Scientist: The target is an AAA domain-containing protein, with this sequence: MIKVPRAYSYEDIDRINFKTIKVDKEWKEHLGEPQLGNSHWLVYGGSGQGKTSYVLQAVKQICLNSQKVHYNTSEEGMKKGFKMALKRSNMKGVPGFNYHQENIVQLTARLSRQRQPKIVVIDSVQYFFRKMRSEHYFEFISQFQDTTFIWISGADGKKPKGKIAEDIYYDADIVVNVTDYQAIIEKNRFEAYEPHVIWQKGYNDRQVKLLEKG

The starting minibinder is: MSEAEESLFRDLFGALMFLFMARKRGLLSDENLAEFADFASQFATSPLSVAEFRRRFEALFGRLRRIVEEAAAQ

Predicted structure:
């Protein structure tokens, strides 16, 4: 017989001191004070909209505030493009930033070891879960409930691409839509909503084009 | 990946999740989990055929599953 733990009262919950992900003042207006562990962010948008650059800017903030991040890239074809993104984001010398290119089996093995970062970026949902289903996503995250996952996803029109990305959208505490080099908060359970401009010139150029259309 | 490779990959992942759960419950040692994890992580780079890798997977996981089942039966 499975033993059922006692349910929490309000007073039990009130006594919990949640660790938070530390970011600078400007970023607090955008993200709030996100929970460290047992939390998910979804960052989604179309190709070329600035998703990777946005996440690297966020990761840099986190790392410069003395927190560690593990960044997992896809297995396919992104090594040069990622190196160029790291360079553009001035990631050289940023403490606590680690990177690897691993599939879900390899990353699971890594994260099960002691002293692994508790903030993990998955770039992207589509490649990481290729040929997998929603149950695999739920099984994976159930093993790492002390971790904040930042999921990068493509878009299908105005929504995240595919069923697993939609599952993450529902689970996430923070949902960021990246379009036209601007990061817009669609959901934030930590109650901050200020947009973030990823690349000012790119954003401005896109706004001019929108006005020309009408 | 072929359909056989995709199936084996998913089975490796499922087995890994089972063994992580067992370790968290004290039913499997860190060393036994590490042995399986190291084996499973090699799938993408192994020179073995899919059939040979699956045979080794089934032997290793079978042994570890028995360890877990015996520990749970105490």
């Amino acid at each position: 017989m499975i033993k059922v733990p006692r349910a929490y009262s309000y007073e039990d919950i009130d006594r919990i001191n949640f660790k938070t992900i530390k970011v600078d003042k400007e970023w607090k207006e955008h993200l709030g004070e996100p929970q460290l562990g047992n939390s998910h962010w979804l960052v989604y948008g179309g190709s070329g909209q600035g998703k990777t650059s946005y996440v690297l800017q966020a990761v840099k903030q986190i790392c410069l505030n003395s927190q560690k991040v593990h960044y997992n890239t896809s297995e396919e074809g992104m090594k040069k493009g990622f190196k160029m993104a790291l360079k553009r984001s001035n990631m050289k010398g940023v403490p606590g930033f680690n990177y690897h290119q691993e599939n879900i089996v390899q990353l699971t093995a890594r994260l099960s070891r002691q002293r692994q970062p508790k903030i993990v970026v998955i770039d992207s949902v589509q490649y990481f879960f290729r040929k997998m289903r929603s149950e695999h996503y739920f099984e994976f995250i159930s093993q790492f409930q002390d971790t904040t996952f930042i999921w990068i996803s493509g878009a299908d029109g105005k929504k995240p691409k595919g069923k697993i990305a939609e599952d993450i959208y529902y689970d996430a505490d923070i949902v960021v839509n990246v379009t036209d080099y601007q990061a817009i908060i669609e959901k934030n359970r930590f109650e901050a909503y200020e947009p973030h401009v990823i690349w000012q010139k790119g954003y401005n150029d896109r706004q001019v084009k929108l006005l020309e259309k009408g | 990946m072929s359909e056989a490779e995709e199936s084996l990959f998913r089975d490796l992942f499922g087995a890994l999740m089972f063994l992580f759960m067992a370790r968290k419950r004290g039913l499997l040692s860190d060393e036994n989990l590490a042995e399986f994890a190291d084996f499973a992580s090699q799938f993408a780079t192994s020179p073995l055929s899919v059939a040979e890798f699956r045979r080794r997977f089934e032997a290793l996981f079978g042994r570890l599953r028995r360890i877990v089942e015996e520990a749970a039966a105490q």

All structures and binding effects here are computed predictions, not measurements.

Explain what Leu16His in the binder does to binding.

Colleague: It is predicted to impair binding. Leu16, on the binder's first helix, rests against the target's Val105 and Thr108, whereas the histidine candidate has no reliably placed complex. A polar ring probably suits those methyl-bearing side chains less well than leucine does. The starting design remains the baseline.

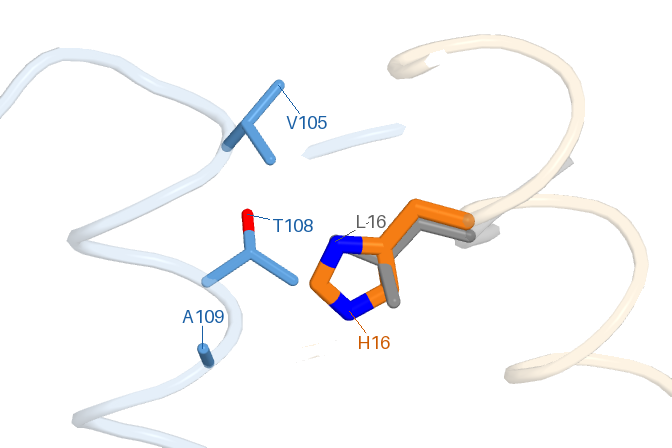
Leu16His beside target Val105, Thr108 and Ala109, with the old side chain gray, the new one orange and target residues blue. Dashes in these pictures mark polar contacts in a single prediction; some don't hold up in repeat predictions, and the text doesn't count them.

Scientist: What would you expect Glu6Ala to do to binding strength, if anything?

Colleague: I would expect much stronger binding. Glu6, on the first helix, forms a salt bridge with the target's Lys131. Alanine gives up the charge pairing but still touches that lysine, and binder Arg10 gains contact with target Met132. The salt bridge may be worth less than the closer fit a small side chain allows. This candidate becomes the baseline.

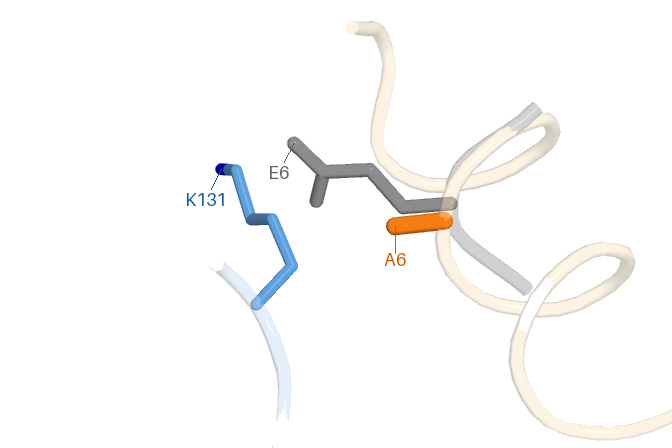
Glu6Ala beside target Lys131.

Scientist: What's Met1Gln likely to do to binding?

Colleague: Likely diminish it, according to the prediction. Met1, in the loop that begins the binder, only grazes target Lys131, and glutamine finds no lasting contact. Elsewhere, binder Phe9 and Arg10 both lose touch with target Met132, and Arg10 also with target His136. The effect may be indirect, through a shift in how the first helix sits. Met1 stays.

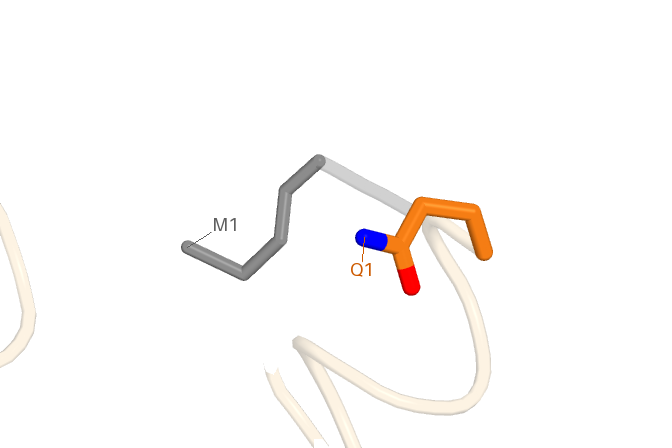
Met1Gln, with the old binder laid onto the new pose and no target residue near enough to draw.

Scientist: What's the verdict on Phe13Met?

Colleague: Unfavourable, with far weaker predicted binding. Phe13 reaches from the first helix into a largely hydrophobic patch formed by the target's Ile104, Met132, His136 and Phe140. With methionine, no convincing bound arrangement emerges. A flexible hydrophobic chain seems a poor substitute for the broad aromatic ring, so the baseline keeps Phe13.

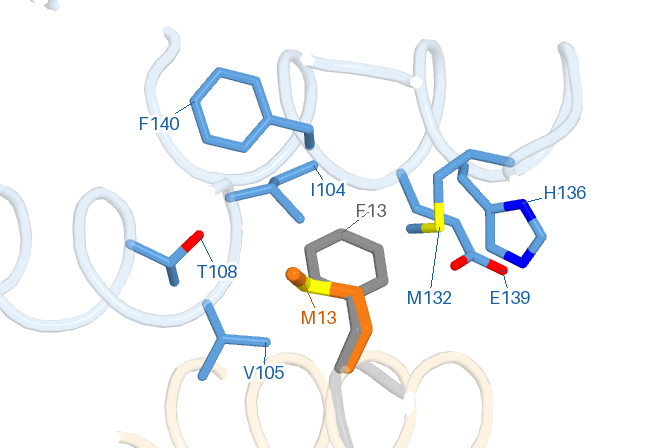
Phe13Met laid onto the earlier design's pose, among target residues including Ile104, Met132, His136 and Phe140.

Scientist: Explain how Ala40Leu affects binding.

Colleague: It sharply impairs modelled binding. Ala40, on the binder's second helix, just brushes target Val105, and the leucine candidate cannot be placed with confidence. There may be too little room for a larger side chain, so alanine stays.

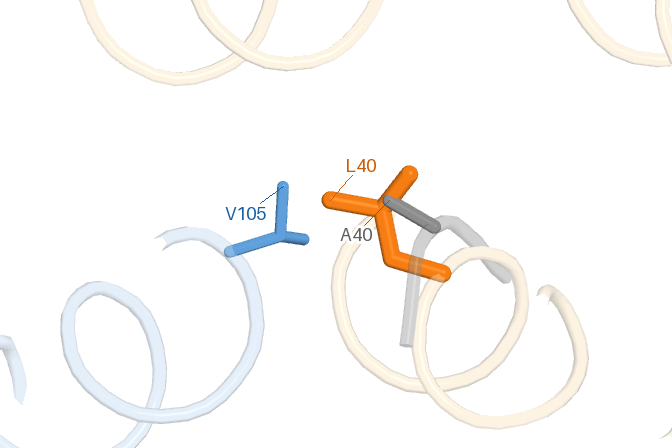
Ala40Leu laid onto the earlier design's pose, beside target Val105.

Scientist: And what would you expect from Ala40Tyr?

Colleague: Much weaker predicted binding again. Alanine's light touch on target Val105 gives way to an uncertain binding position. Both an aliphatic and an aromatic replacement fare badly, which suggests that bulk is the problem. The baseline is unchanged.

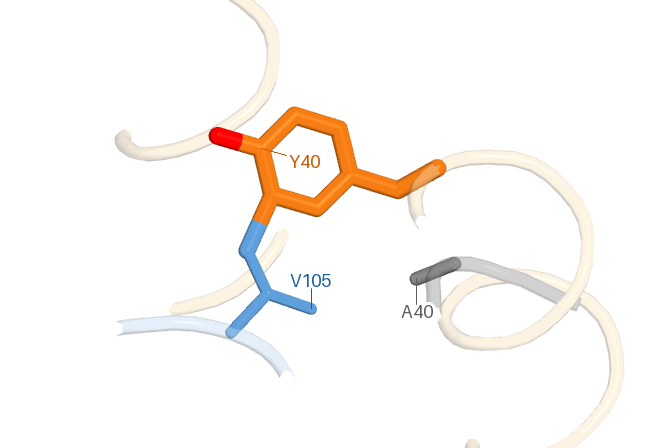
Ala40Tyr beside target Val105.

Scientist: What's Phe20Met likely to do?

Colleague: It is predicted to enhance binding greatly. Phe20, on the first helix, lies against the target's Ser112, Gln143 and Phe144. Methionine keeps those partners and also reaches target Thr108, although binder Arg23 loses its hydrogen bond to the backbone of Ser112. A flexible chain may follow this partly polar surface better than a rigid ring. The baseline now carries Glu6Ala/Phe20Met.

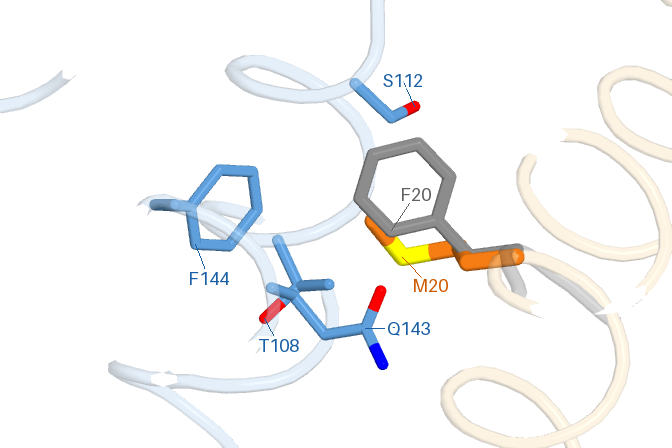
Phe20Met among target Thr108, Ser112, Gln143 and Phe144.

Scientist: What's the verdict on Ser41Asn?

Colleague: Unfavourable: computed binding weakens. Ser41, on the second helix, hydrogen-bonds through its own backbone to target Gln106. Asparagine leans against Gln106 but loses that bond, perhaps because the larger side chain nudges the backbone out of position. The baseline keeps serine.

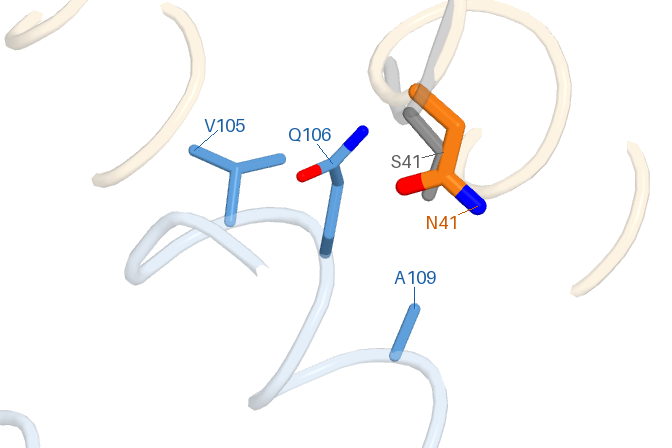
Ser41Asn near target Val105, Gln106 and Ala109.

Scientist: Explain what Phe13Arg does to binding.

Colleague: It severely impairs predicted binding. In this baseline, the binder's Phe13 nestles among the target's Ile104, Val105, Met132, His136, Glu139 and Phe140. Arginine yields no dependable picture of the complex. Even with acidic Glu139 nearby, burying a charge here is probably costly, and as with methionine, the aromatic ring is gone. Phe13 is retained.

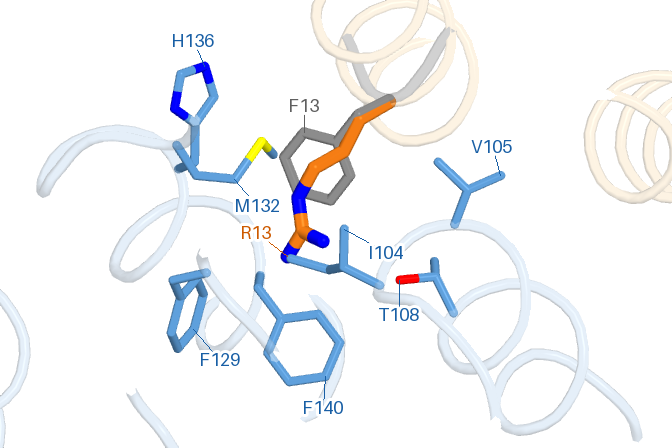
Phe13Arg laid onto the earlier design's pose, among target residues including Ile104, Val105, Met132, His136 and Phe140.

Scientist: What would you expect Leu16Met to do, if anything?

Colleague: I would expect it to weaken binding. Binder Leu16 now touches target Thr108, and methionine keeps that contact while adding target Ala109, so the contacts do not explain the decline. Taken with the histidine result, it suggests a preference for leucine's branched, nonpolar shape. Leucine stays.

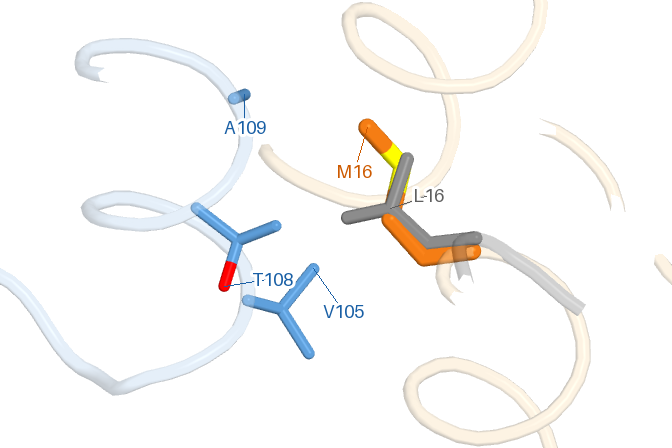
Leu16Met beside target Val105, Thr108 and Ala109.

Scientist: What's Arg10Asp likely to do to binding?

Colleague: Diminish it greatly, the prediction says. Arg10, on the first helix, hydrogen-bonds to the backbone of target Lys131 and lies against target His136, though it is close to the target's positively charged Arg133. Aspartate removes that like-charge pairing, but loses the hydrogen bond and scarcely reaches His136. Binder Ala6 also parts from Lys131 and binder Phe13 from target Met132, while binder Ser41 gains packing against target Gln106. Arginine's reach and hydrogen bonding apparently outweigh any repulsion, and it remains in the baseline.

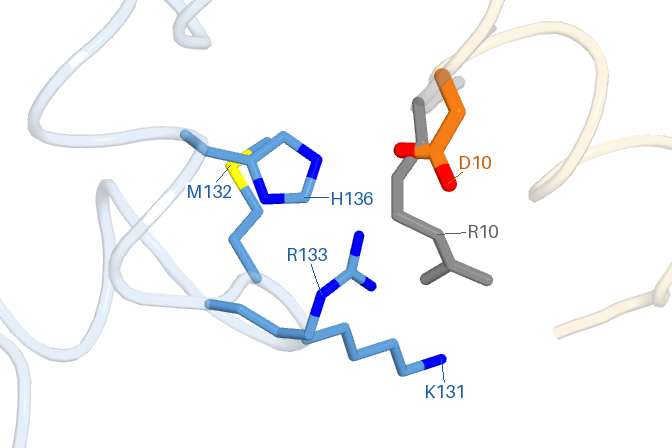
Arg10Asp near target Lys131, Met132, Arg133 and His136.

Scientist: What's the verdict on Ser41Gln?

Colleague: Unfavourable, with weaker modelled binding. Glutamine preserves the bond from the binder's backbone to target Gln106. It adds hydrogen bonds to that residue's backbone and to target Arg113, and it presses against Gln106 and target Ala109, which binder Leu16 now touches too. These gains leave the outcome unexplained, although both asparagine and glutamine trail the smaller serine. The baseline stands.

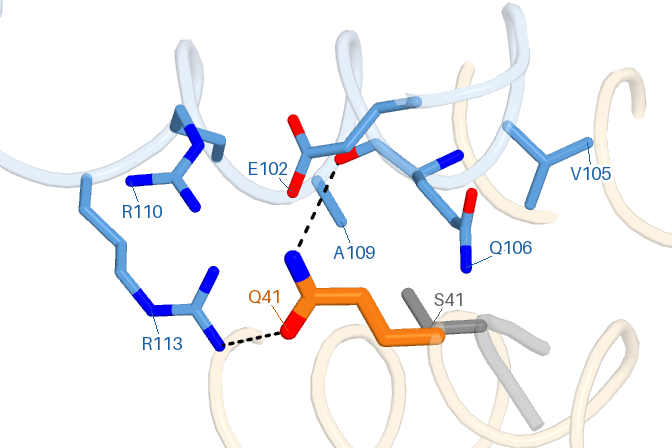
Ser41Gln among target residues including Gln106, Ala109 and Arg113.

Scientist: Explain the effect of Phe53Tyr.

Colleague: It leaves predicted binding about the same. Position 53 is on the binder's third helix, and neither ring makes sustained contact with the target, so the added hydroxyl presumably has no partner there. The replacement is not carried forward.

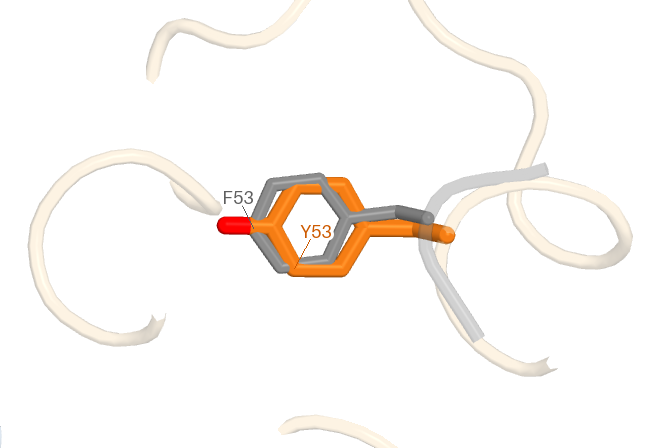
Phe53Tyr, with no target residue close enough to be shown.

Scientist: What would you expect Met20Gln to do to binding strength?

Colleague: I would expect a large drop. Binder Met20 fits against the target's Thr108, Ser112, Gln143 and Phe144. Glutamine forms a hydrogen bond to Ser112 and still touches Gln143, but gives up the rest of that packing. The two side chains are similar in length, so this site seems to favor nonpolar character as well as flexibility. Methionine stays.

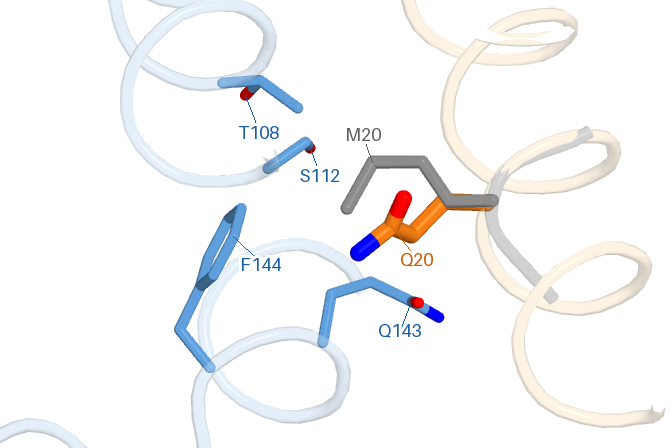
Met20Gln among target Thr108, Ser112, Gln143 and Phe144.

Scientist: What's Met17Ile likely to do?

Colleague: Likely enhance binding, as modelled. Met17, on the first helix, touches the target's Thr108, Glu139 and Gln143. Isoleucine retains only Gln143, while neighbouring binder Leu16 gains contact with target Ala109. The shorter, less flexible side chain may let the helix settle better, though the contacts alone do not establish that. This candidate becomes the baseline.

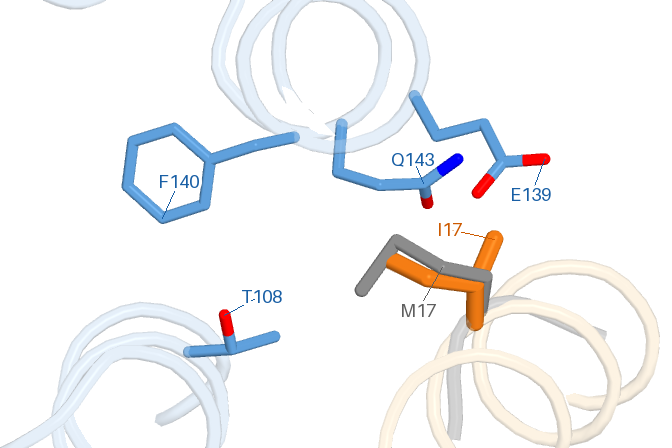
Met17Ile near target Thr108, Glu139, Phe140 and Gln143.

Scientist: Which candidate is best overall?

Colleague: The one carrying Glu6Ala/Met17Ile/Phe20Met. It is predicted to bind far better than the starting design, and its interface is modelled with confidence. Its sequence is: MSEAEASLFRDLFGALIFLMMARKRGLLSDENLAEFADFASQFATSPLSVAEFRRRFEALFGRLRRIVEEAAAQ

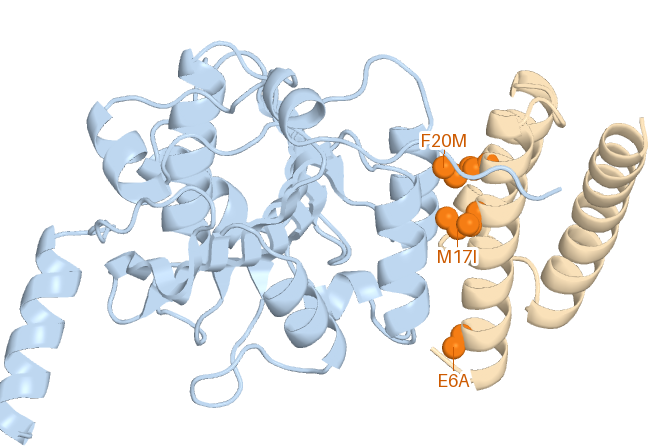
The whole final complex, with the target pale blue, the binder pale orange and the Glu6Ala/Met17Ile/Phe20Met side chains as orange spheres.

Scientist: What does this target want from a binder?

Colleague: The predictions favor a mostly nonpolar face on the binder's first helix. Phe13 supplies an aromatic ring for the target's Ile104, Met132, His136 and Phe140, and Leu16 a branched chain for its Val105, Thr108 and Ala109. Compact isoleucine is preferred at binder position 17, against target Gln143, and flexible methionine at position 20, across target Thr108, Ser112, Gln143 and Phe144. At position 6, alanine does better than a glutamate paired with target Lys131.

Around that face, the predictions favor keeping the binder's long Arg10, bonded to the backbone of target Lys131, and its terminal Met1. Binder Phe9 covers target Asn103, Ile104, Val105 and Met132, and binder Lys24 hydrogen-bonds to target Gln143, though no candidate tests either position. The second helix does best with small residues: Ala40, and Ser41 with its backbone bond to target Gln106.

In the binder, the predictions argue against losing the ring at 13, histidine or methionine at 16, a polar amide at 20, a short acidic side chain at 10, and extra bulk at 40 or 41, even when that bulk brings new hydrogen bonds.